The binder covered a mostly helical surface of an HxlR-type helix-turn-helix protein from Actinomycetes, where a leucine-rich patch lay between acidic loop residues and helical glutamates. All structures and binding effects described here were estimated by computation and would still need testing at the bench.

The target's sequence: MPHQPLCVTEDSRQHTRDLLRRVGDTWSLVVVSQLVDGPRRFTELMRALPDISHRMLAKTLRTLNRDGLVSRTSYPEVPPRVEYDLTPLGHTLLIPLNTLTTWAETHSSEMEDNRTRFDQAQENKHKPHGPL

The starting minibinder, 83 residues long: SLRRMIAAAARMVRRFLDGELSRREAQKAVREFQREFKRSGATDERAERFRDLLIRVQLALAFGGDPEVLDRIVRRFERLARQ

Modelled complex:
């Protein structure tokens, strides 16, 4: 007898979709990568991630904090010192992230070759001018 | 030059794979290469590939540091440096 698919609620599908957006978002991944070894201040993260804008880092940290993956602690200084750290839940995310990045690197050449073949087939149909 | 920077990054990853750098030392070096790359202002196709490879090393070091994964990435650095 074929196995019956699991019953999935709409809330469960939305939660899964949000999580998949986190693992597919480069900024979330690189921010998490900088928190693996302990808390960092906003300015330290900015320094460690030279390509991220201030606005994008703030948005990324807020999203990660809202999901409970990153904690934010404010210390009463002038100006206030704010630190970000992986929560226990955030640390559990490192296992699937390692698995995913390993898979991606293992298969990156095959995916690149497949994209090239697809793009060549589309060029023959639509005669697009070369992007470079 | 960008070619020199790419070759230096490749040598750094090789030093990590040979046990000459700790994971933290390699992570610090990646951040220094990212800053140097940004200051260079390079934006051509080779520069974009280098930027991508630095991110890939950064993630690999943070999430597991798997030597096979890093060896695959460093071979791409070495090819890019010779183009």
């Amino acid at each position: 007898m074929p196995h019956q698919p699991l019953c999935v609620t709409e809330d469960s599908r939305q939660h899964t979709r949000d999580l998949l957006r986190r693992v597919g978002d480069t900024w979330s991944l690189v921010v998490v990568s900088q928190l693996v070894d302990g808390p960092r201040r906003f300015t330290e993260l900015m320094r460690a991630l030279p390509d991220i804008s201030h606005r994008m880092l703030a948005k990324t940290l807020r999203t990660l904090n809202r999901d409970g993956l990153v904690s934010r602690t404010s210390y009463p200084e002038v100006p206030p010192r704010v630190e970000y750290d992986l929560t226990p839940l955030g640390h559990t995310l490192l296992i699937p992230l390692n698995t995913l990045t390993t898979w991606a690197e293992t298969h990156s050449s095959e995916m690149e070759d497949n994209r090239t073949r697809f793009d060549q087939a589309q060029e023959n149909k639509h005669k697009p001018h070369g992007p470079l | 030059s960008l070619r020199r920077m790419i070759a230096a990054a490749a040598r750094m990853v090789r030093r990590f794979l040979d046990g000459e750098l700790s994971r933290r030392e390699a992570q610090k070096a990646v951040r220094e290469f990212q800053r140097e790359f940004k200051r260079s202002g390079a934006t051509d196709e080779r520069a974009e590939r280098f930027r991508d490879l630095l991110i890939r090393v950064q993630l690999a070091l943070a999430f597991g540091g798997d030597p096979e994964v890093l060896d695959r990435i460093v071979r791409r650095f070495e090819r890019l440096a010779r183009q």

The binder's second helix reached the target's Asp37 and Pro50, its third covered the leucine-rich patch, and its fourth lay along the target from Thr102 to Glu112. Each mutant carried replacements in the best binder so far, the incumbent.

## Position 35

The replacement p.Arg35Gln removed an arginine that lay against the target's like-charged Arg47. The calculation was indifferent, and the incumbent stayed. Glutamine hydrogen-bonded to the backbone of Arg47 and touched the target's Pro50, but relieving the repulsion apparently brought little on its own.

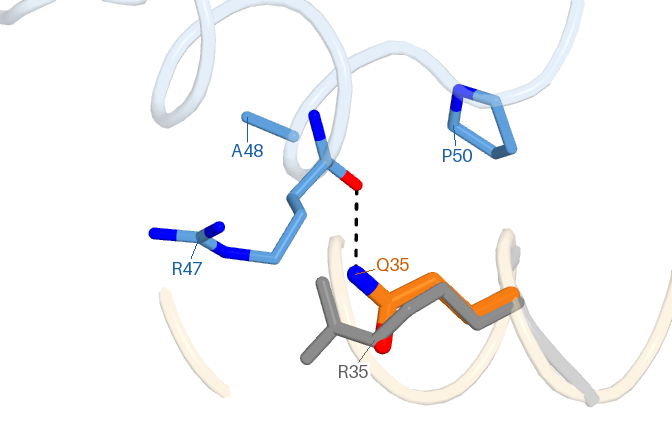
Position 35 in p.Arg35Gln, with the old side chain gray, the new one orange, and the target's Arg47, Ala48 and Pro50 blue. Each close-up shows one of several predicted models, with close polar atoms joined by dashes; only those that persist from model to model count as bonds in the text.

## Positions 51 and 62

In p.Arg51Leu/p.Ala62Met, the outgoing arginine had formed a salt bridge with the target's Asp51, and the alanine had rested on its Ser33. This mutant was strongly disfavored by the calculation. It could not be placed reliably on the target, perhaps because the bridge was gone, or because methionine needed more room.

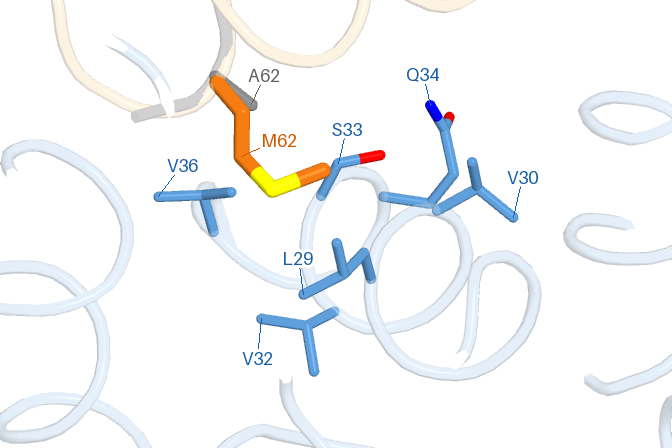
The p.Ala62Met site, overlaid on the earlier pose, near the target's Val32, Ser33 and Val36.

## Positions 35 and 63

Next came p.Arg35Tyr/p.Phe63Leu. The arginine had touched the target's Arg47, while the phenylalanine sat among its Ser33, Leu94, Leu97, Asn98 and Thr101. The calculation disfavored the pair. Tyrosine only grazed the target's Pro50, and leucine no longer reached Ser33 or Leu94. Poorer filling of this patch was a plausible cause, though tyrosine may have contributed.

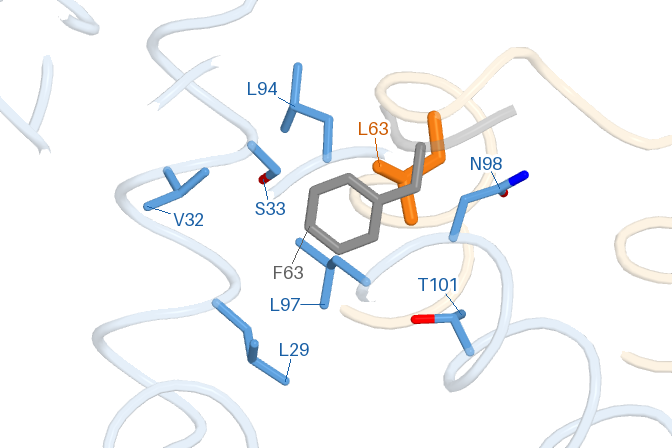
The p.Phe63Leu site with the target's Ser33, Leu94, Leu97, Asn98 and Thr101.

## Position 69

With p.Val69Ser, a small polar residue succeeded a valine nestled against the target's Thr102 and Glu105. The change was heavily disfavored. Serine kept only the Glu105 contact, suggesting that valine's nonpolar bulk helped seat the fourth helix.

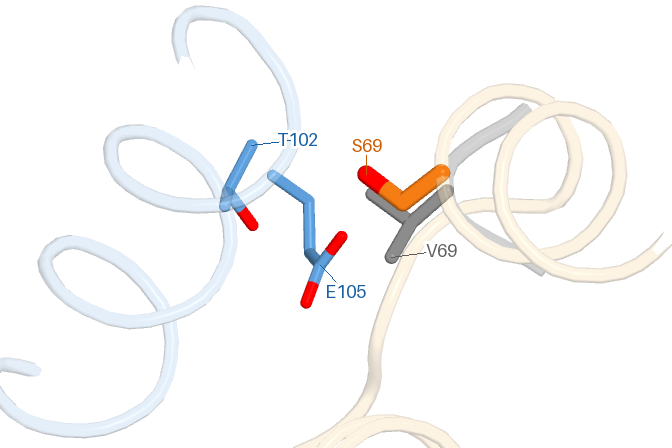
The replacement p.Val69Ser beside the target's Thr102 and Glu105.

## Positions 56 and 69

The mutant p.Arg56Tyr/p.Val69Leu changed that same valine, along with an arginine salt-bridged to the target's Glu105. The calculation disfavored it by a wide margin, and no dependable binding arrangement emerged. Loss of the charge pair or crowding by leucine could have been responsible.

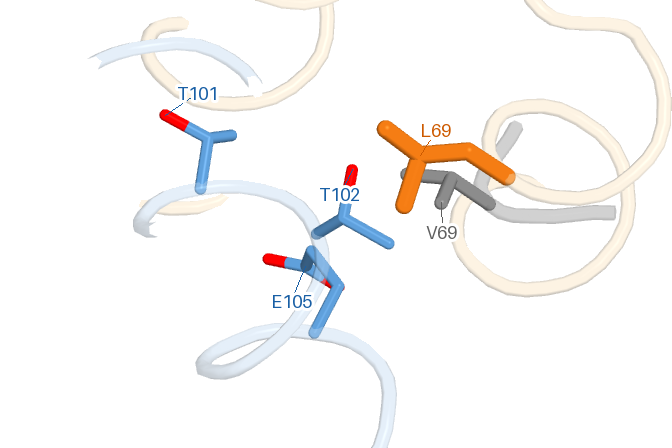
The replacement p.Val69Leu with the target's Thr101, Thr102 and Glu105.

## Positions 38 and 63

In p.Lys38His/p.Phe63Leu, the ring on the leucine-rich patch was exchanged together with a lysine that touched the target's Pro50 and hydrogen-bonded to its backbone. This combination was strongly disfavored. Histidine stayed on Pro50 and bonded to the target's Asp51, while leucine missed its Ser33 and Thr101. Suspicion fell on leucine, now common to two disfavored mutants, although it was not tested alone.

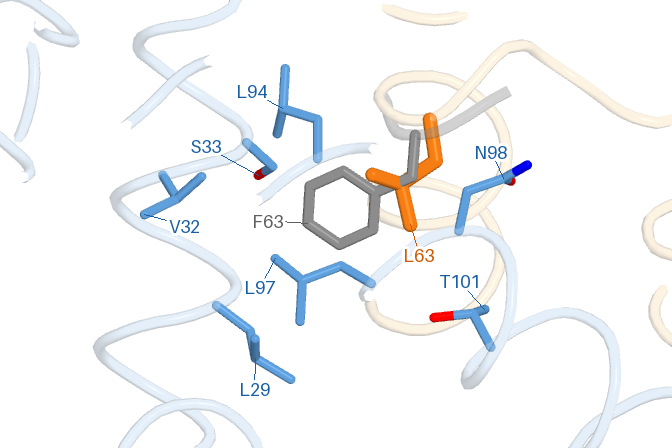
A view of p.Phe63Leu amid the target's Ser33, Leu94, Leu97, Asn98 and Thr101.

## Position 73

The replacement p.Ile73Leu moved the branch point of a side chain leaning on the target's Glu105. It was favored by the calculation and became the incumbent. Leucine touched the same glutamate, and elsewhere the binder's Arg24 lost its salt bridge to the target's Asp37, so the contacts did not explain the gain.

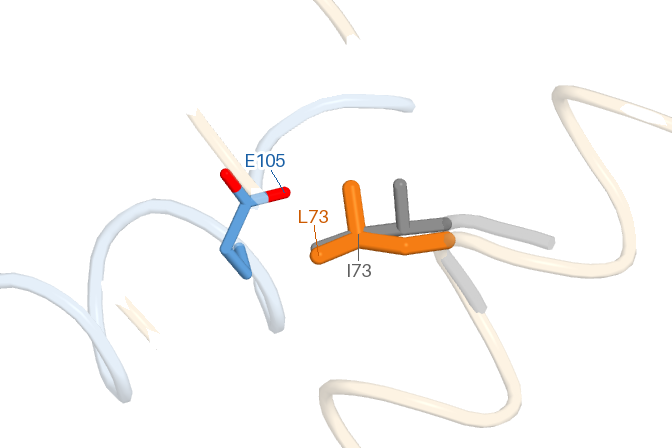
The replacement p.Ile73Leu next to the target's Glu105.

## Position 60

With p.Ala60Val, a third-helix residue that had no lasting contact with the target grew larger. The mutant was neither favored nor disfavored, and alanine stayed. Valine merely brushed the target's Glu105, probably too lightly to matter.

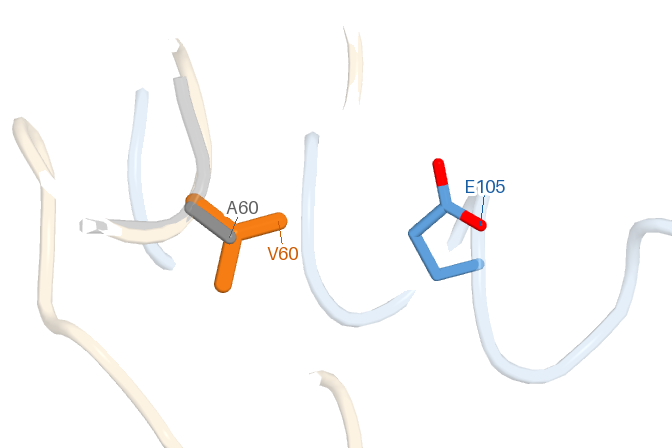
The p.Ala60Val site and the target's Glu105.

## Positions 63 and 73

The pair p.Phe63Val/p.Leu73Tyr shrank the residue on the target's leucine-rich patch and enlarged the one against its Glu105. The calculation strongly disfavored the result. The binder's placement became uncertain; an underfilled patch would fit the earlier mutants, but tyrosine's bulk could also have interfered.

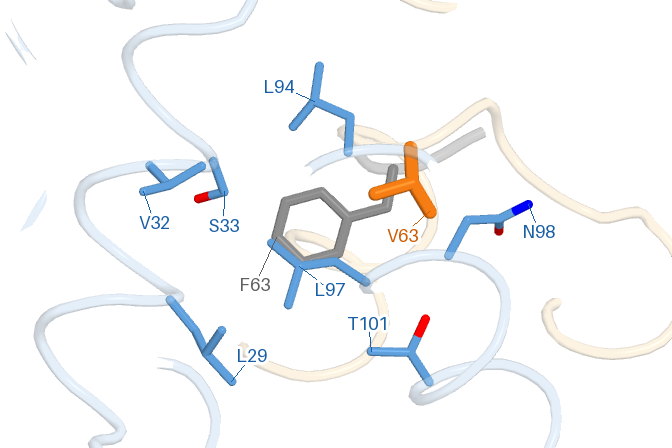
The p.Phe63Val site, superimposed on the earlier pose, with the target's Ser33, Leu94, Leu97 and Thr101.

## Positions 34 and 35

In p.Gln34Met/p.Arg35Gln, the binder's original glutamine had lain on the target's Pro50, while its arginine by now only skimmed the target's Arg47. Favored by the calculation, both replacements were carried forward. Methionine rested on Pro50, the new glutamine bonded to the Arg47 backbone, and the binder's Arg24 regained its bridge to the target's Asp37. Since p.Arg35Gln had been neutral in an earlier background, a nonpolar partner for proline may have helped, alone or through the combination.

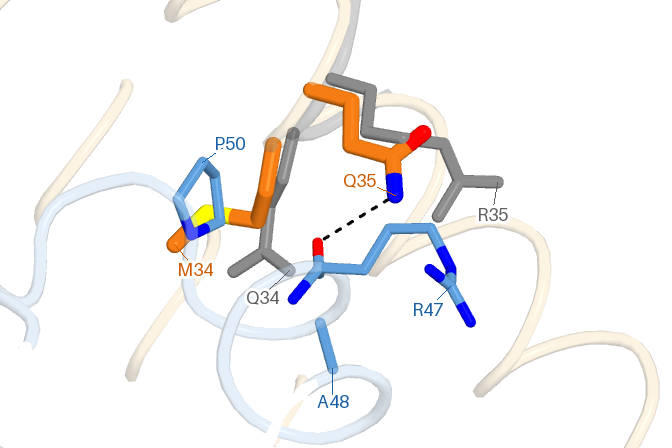
The replacements p.Gln34Met/p.Arg35Gln by the target's Arg47, Ala48 and Pro50.

## Positions 23 and 59

The mutant p.Arg23Val/p.Leu59Ala altered an arginine paired with the target's Asp37 and a leucine covering its Leu29 and Val30. It was sharply disfavored, and no trustworthy complex was modelled. Giving up either the salt bridge or the hydrophobic cover might have accounted for that.

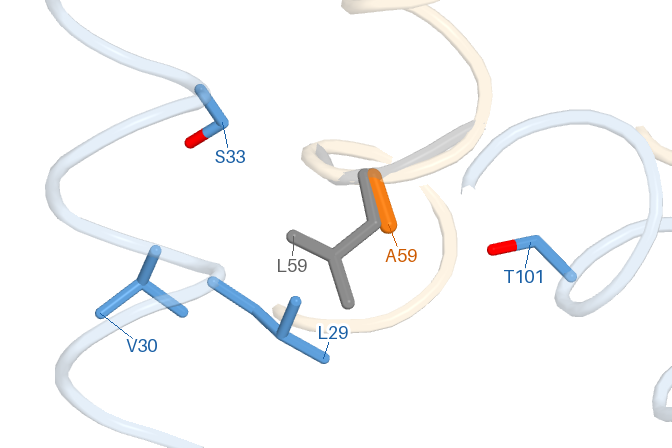
The p.Leu59Ala site, overlaid on the earlier pose, with the target's Leu29, Val30, Ser33 and Thr101.

## Position 31

The replacement p.Arg31Lys shortened a residue that hydrogen-bonded to the target's Gln34 and lay against both it and Ala48, near the target's like-charged Arg40. The calculation disfavored it. Lysine kept the hydrogen bond and the Ala48 contact but lost the close fit against Gln34, hinting that arginine's broad, flat tip offered more than charge.

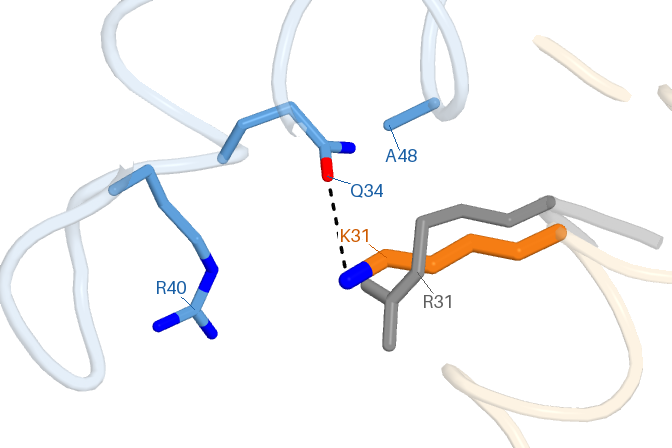
The replacement p.Arg31Lys among the target's Gln34, Arg40 and Ala48.

## Positions 38 and 58

Before p.Lys38His/p.Gln58Asn, the lysine touched the target's Pro50 and now bridged to its Asp51, while the glutamine hydrogen-bonded to its Ser33. The calculation favored this mutant, making it the incumbent. Histidine lay on Pro50 and hydrogen-bonded to Asp51, and asparagine bonded to the target's Ser33 and Gln34. The binder's Gln27 also gained a bond to the Ser33 backbone. This richer polar network probably helped, though neither replacement could be credited separately.

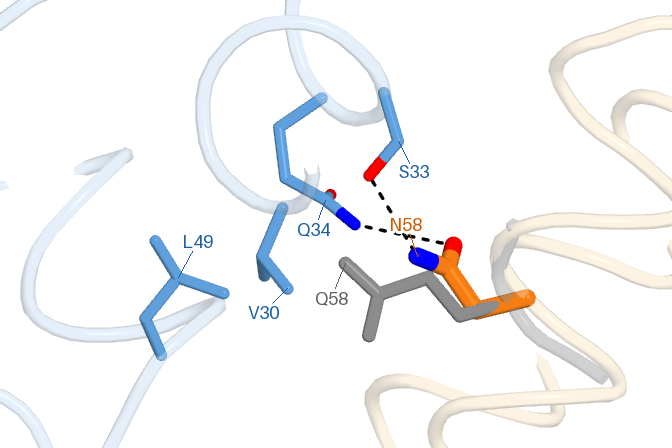
The replacement p.Gln58Asn with the target's Val30, Ser33, Gln34 and Leu49.

## Position 38

With p.His38Asn, an amide took the place of the ring that met the target's Pro50 and Asp51. This was strongly disfavored. Asparagine found no stable partner, the binder shifted, and its Arg23 and Arg24 lost their bridges to the target's Asp37. Lysine and histidine had both reached Pro50, so that contact may have helped hold the second helix in place.

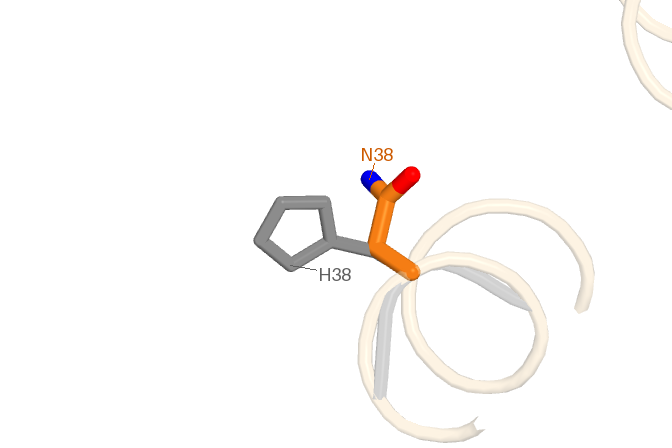
The p.His38Asn site, with the previous binder superimposed on the mutant's pose.

## Positions 60 and 76

The pair p.Ala60Val/p.Arg76Asp revisited the alanine without a partner and reversed the charge of an arginine bonded to the target's Ser108, Ser109 and Glu112. The calculation showed no real preference, so the incumbent remained. Valine grazed the target's Thr101 and Glu105, and aspartate made no persistent contact. The arginine's bonds seemed dispensable, unless valine had offset their loss.

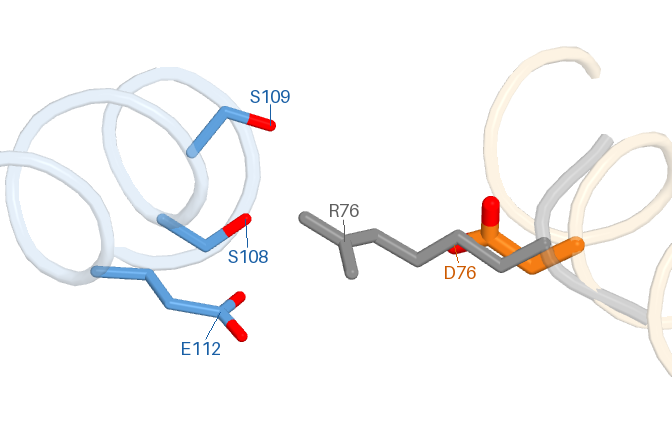
The p.Arg76Asp site with the target's Ser108, Ser109 and Glu112.

## Position 76

The replacement p.Arg76Lys kept the positive charge of that arginine, which hydrogen-bonded to the target's serines and salt-bridged to its Glu112. It came out about level and was not adopted. Lysine retained only the bond to Ser108, again suggesting that this edge added little to predicted binding.

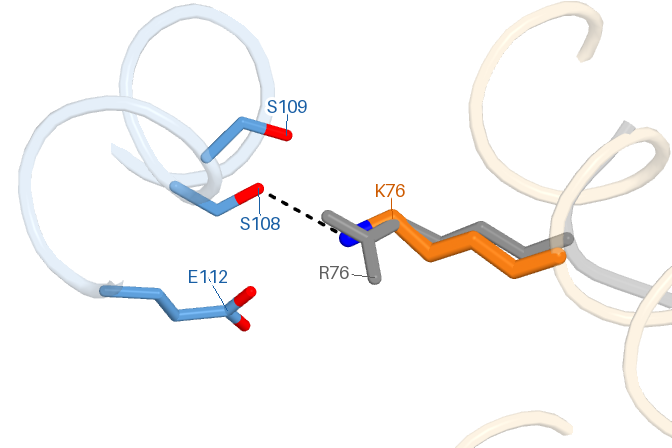
The replacement p.Arg76Lys near the target's Ser108, Ser109 and Glu112.

## The resulting binder

The best design carried p.Gln34Met/p.Arg35Gln/p.Lys38His/p.Gln58Asn/p.Ile73Leu. The calculation strongly favored it over the start, and its interface was predicted with confidence.

Its sequence: SLRRMIAAAARMVRRFLDGELSRREAQKAVREFMQEFHRSGATDERAERFRDLLIRVNLALAFGGDPEVLDRLVRRFERLARQ

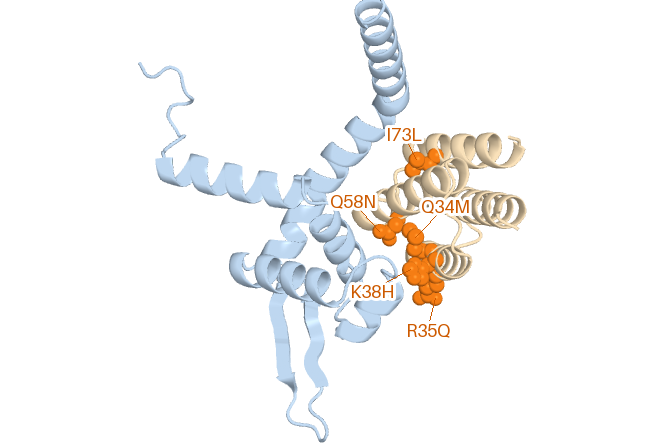
The whole final complex, with the target pale blue, the binder pale orange, and side chains differing from the start as orange spheres.

What, then, did this target want? At the center, the predictions favored hydrophobic binder residues: aromatic Phe63 on the leucine-rich patch, Leu59 over the target's Leu29 and Val30, and Val69 and Leu73 by its Glu105, with a small Ala62 against its Ser33. Around them, favored binders kept arginines at 23, 24, 51 and 56, facing the target's Asp37, Asp51 and Glu105. Of all these positions, only 69 and 73 were tested singly, so the rest were less certain.

Along the binder's second helix, the predictions preferred arginine to lysine at 31, methionine with glutamine at 34 and 35, and a residue at 38 that reached the target's Pro50, best of all histidine accompanied by a hydrogen-bonding Asn58 on the third helix. Binder positions 60 and 76 tolerated what was tried. The predictions argued against serine at 69 and asparagine at 38 and, more tentatively, against shrinking the central hydrophobic residues or removing the arginines at 23, 51 and 56.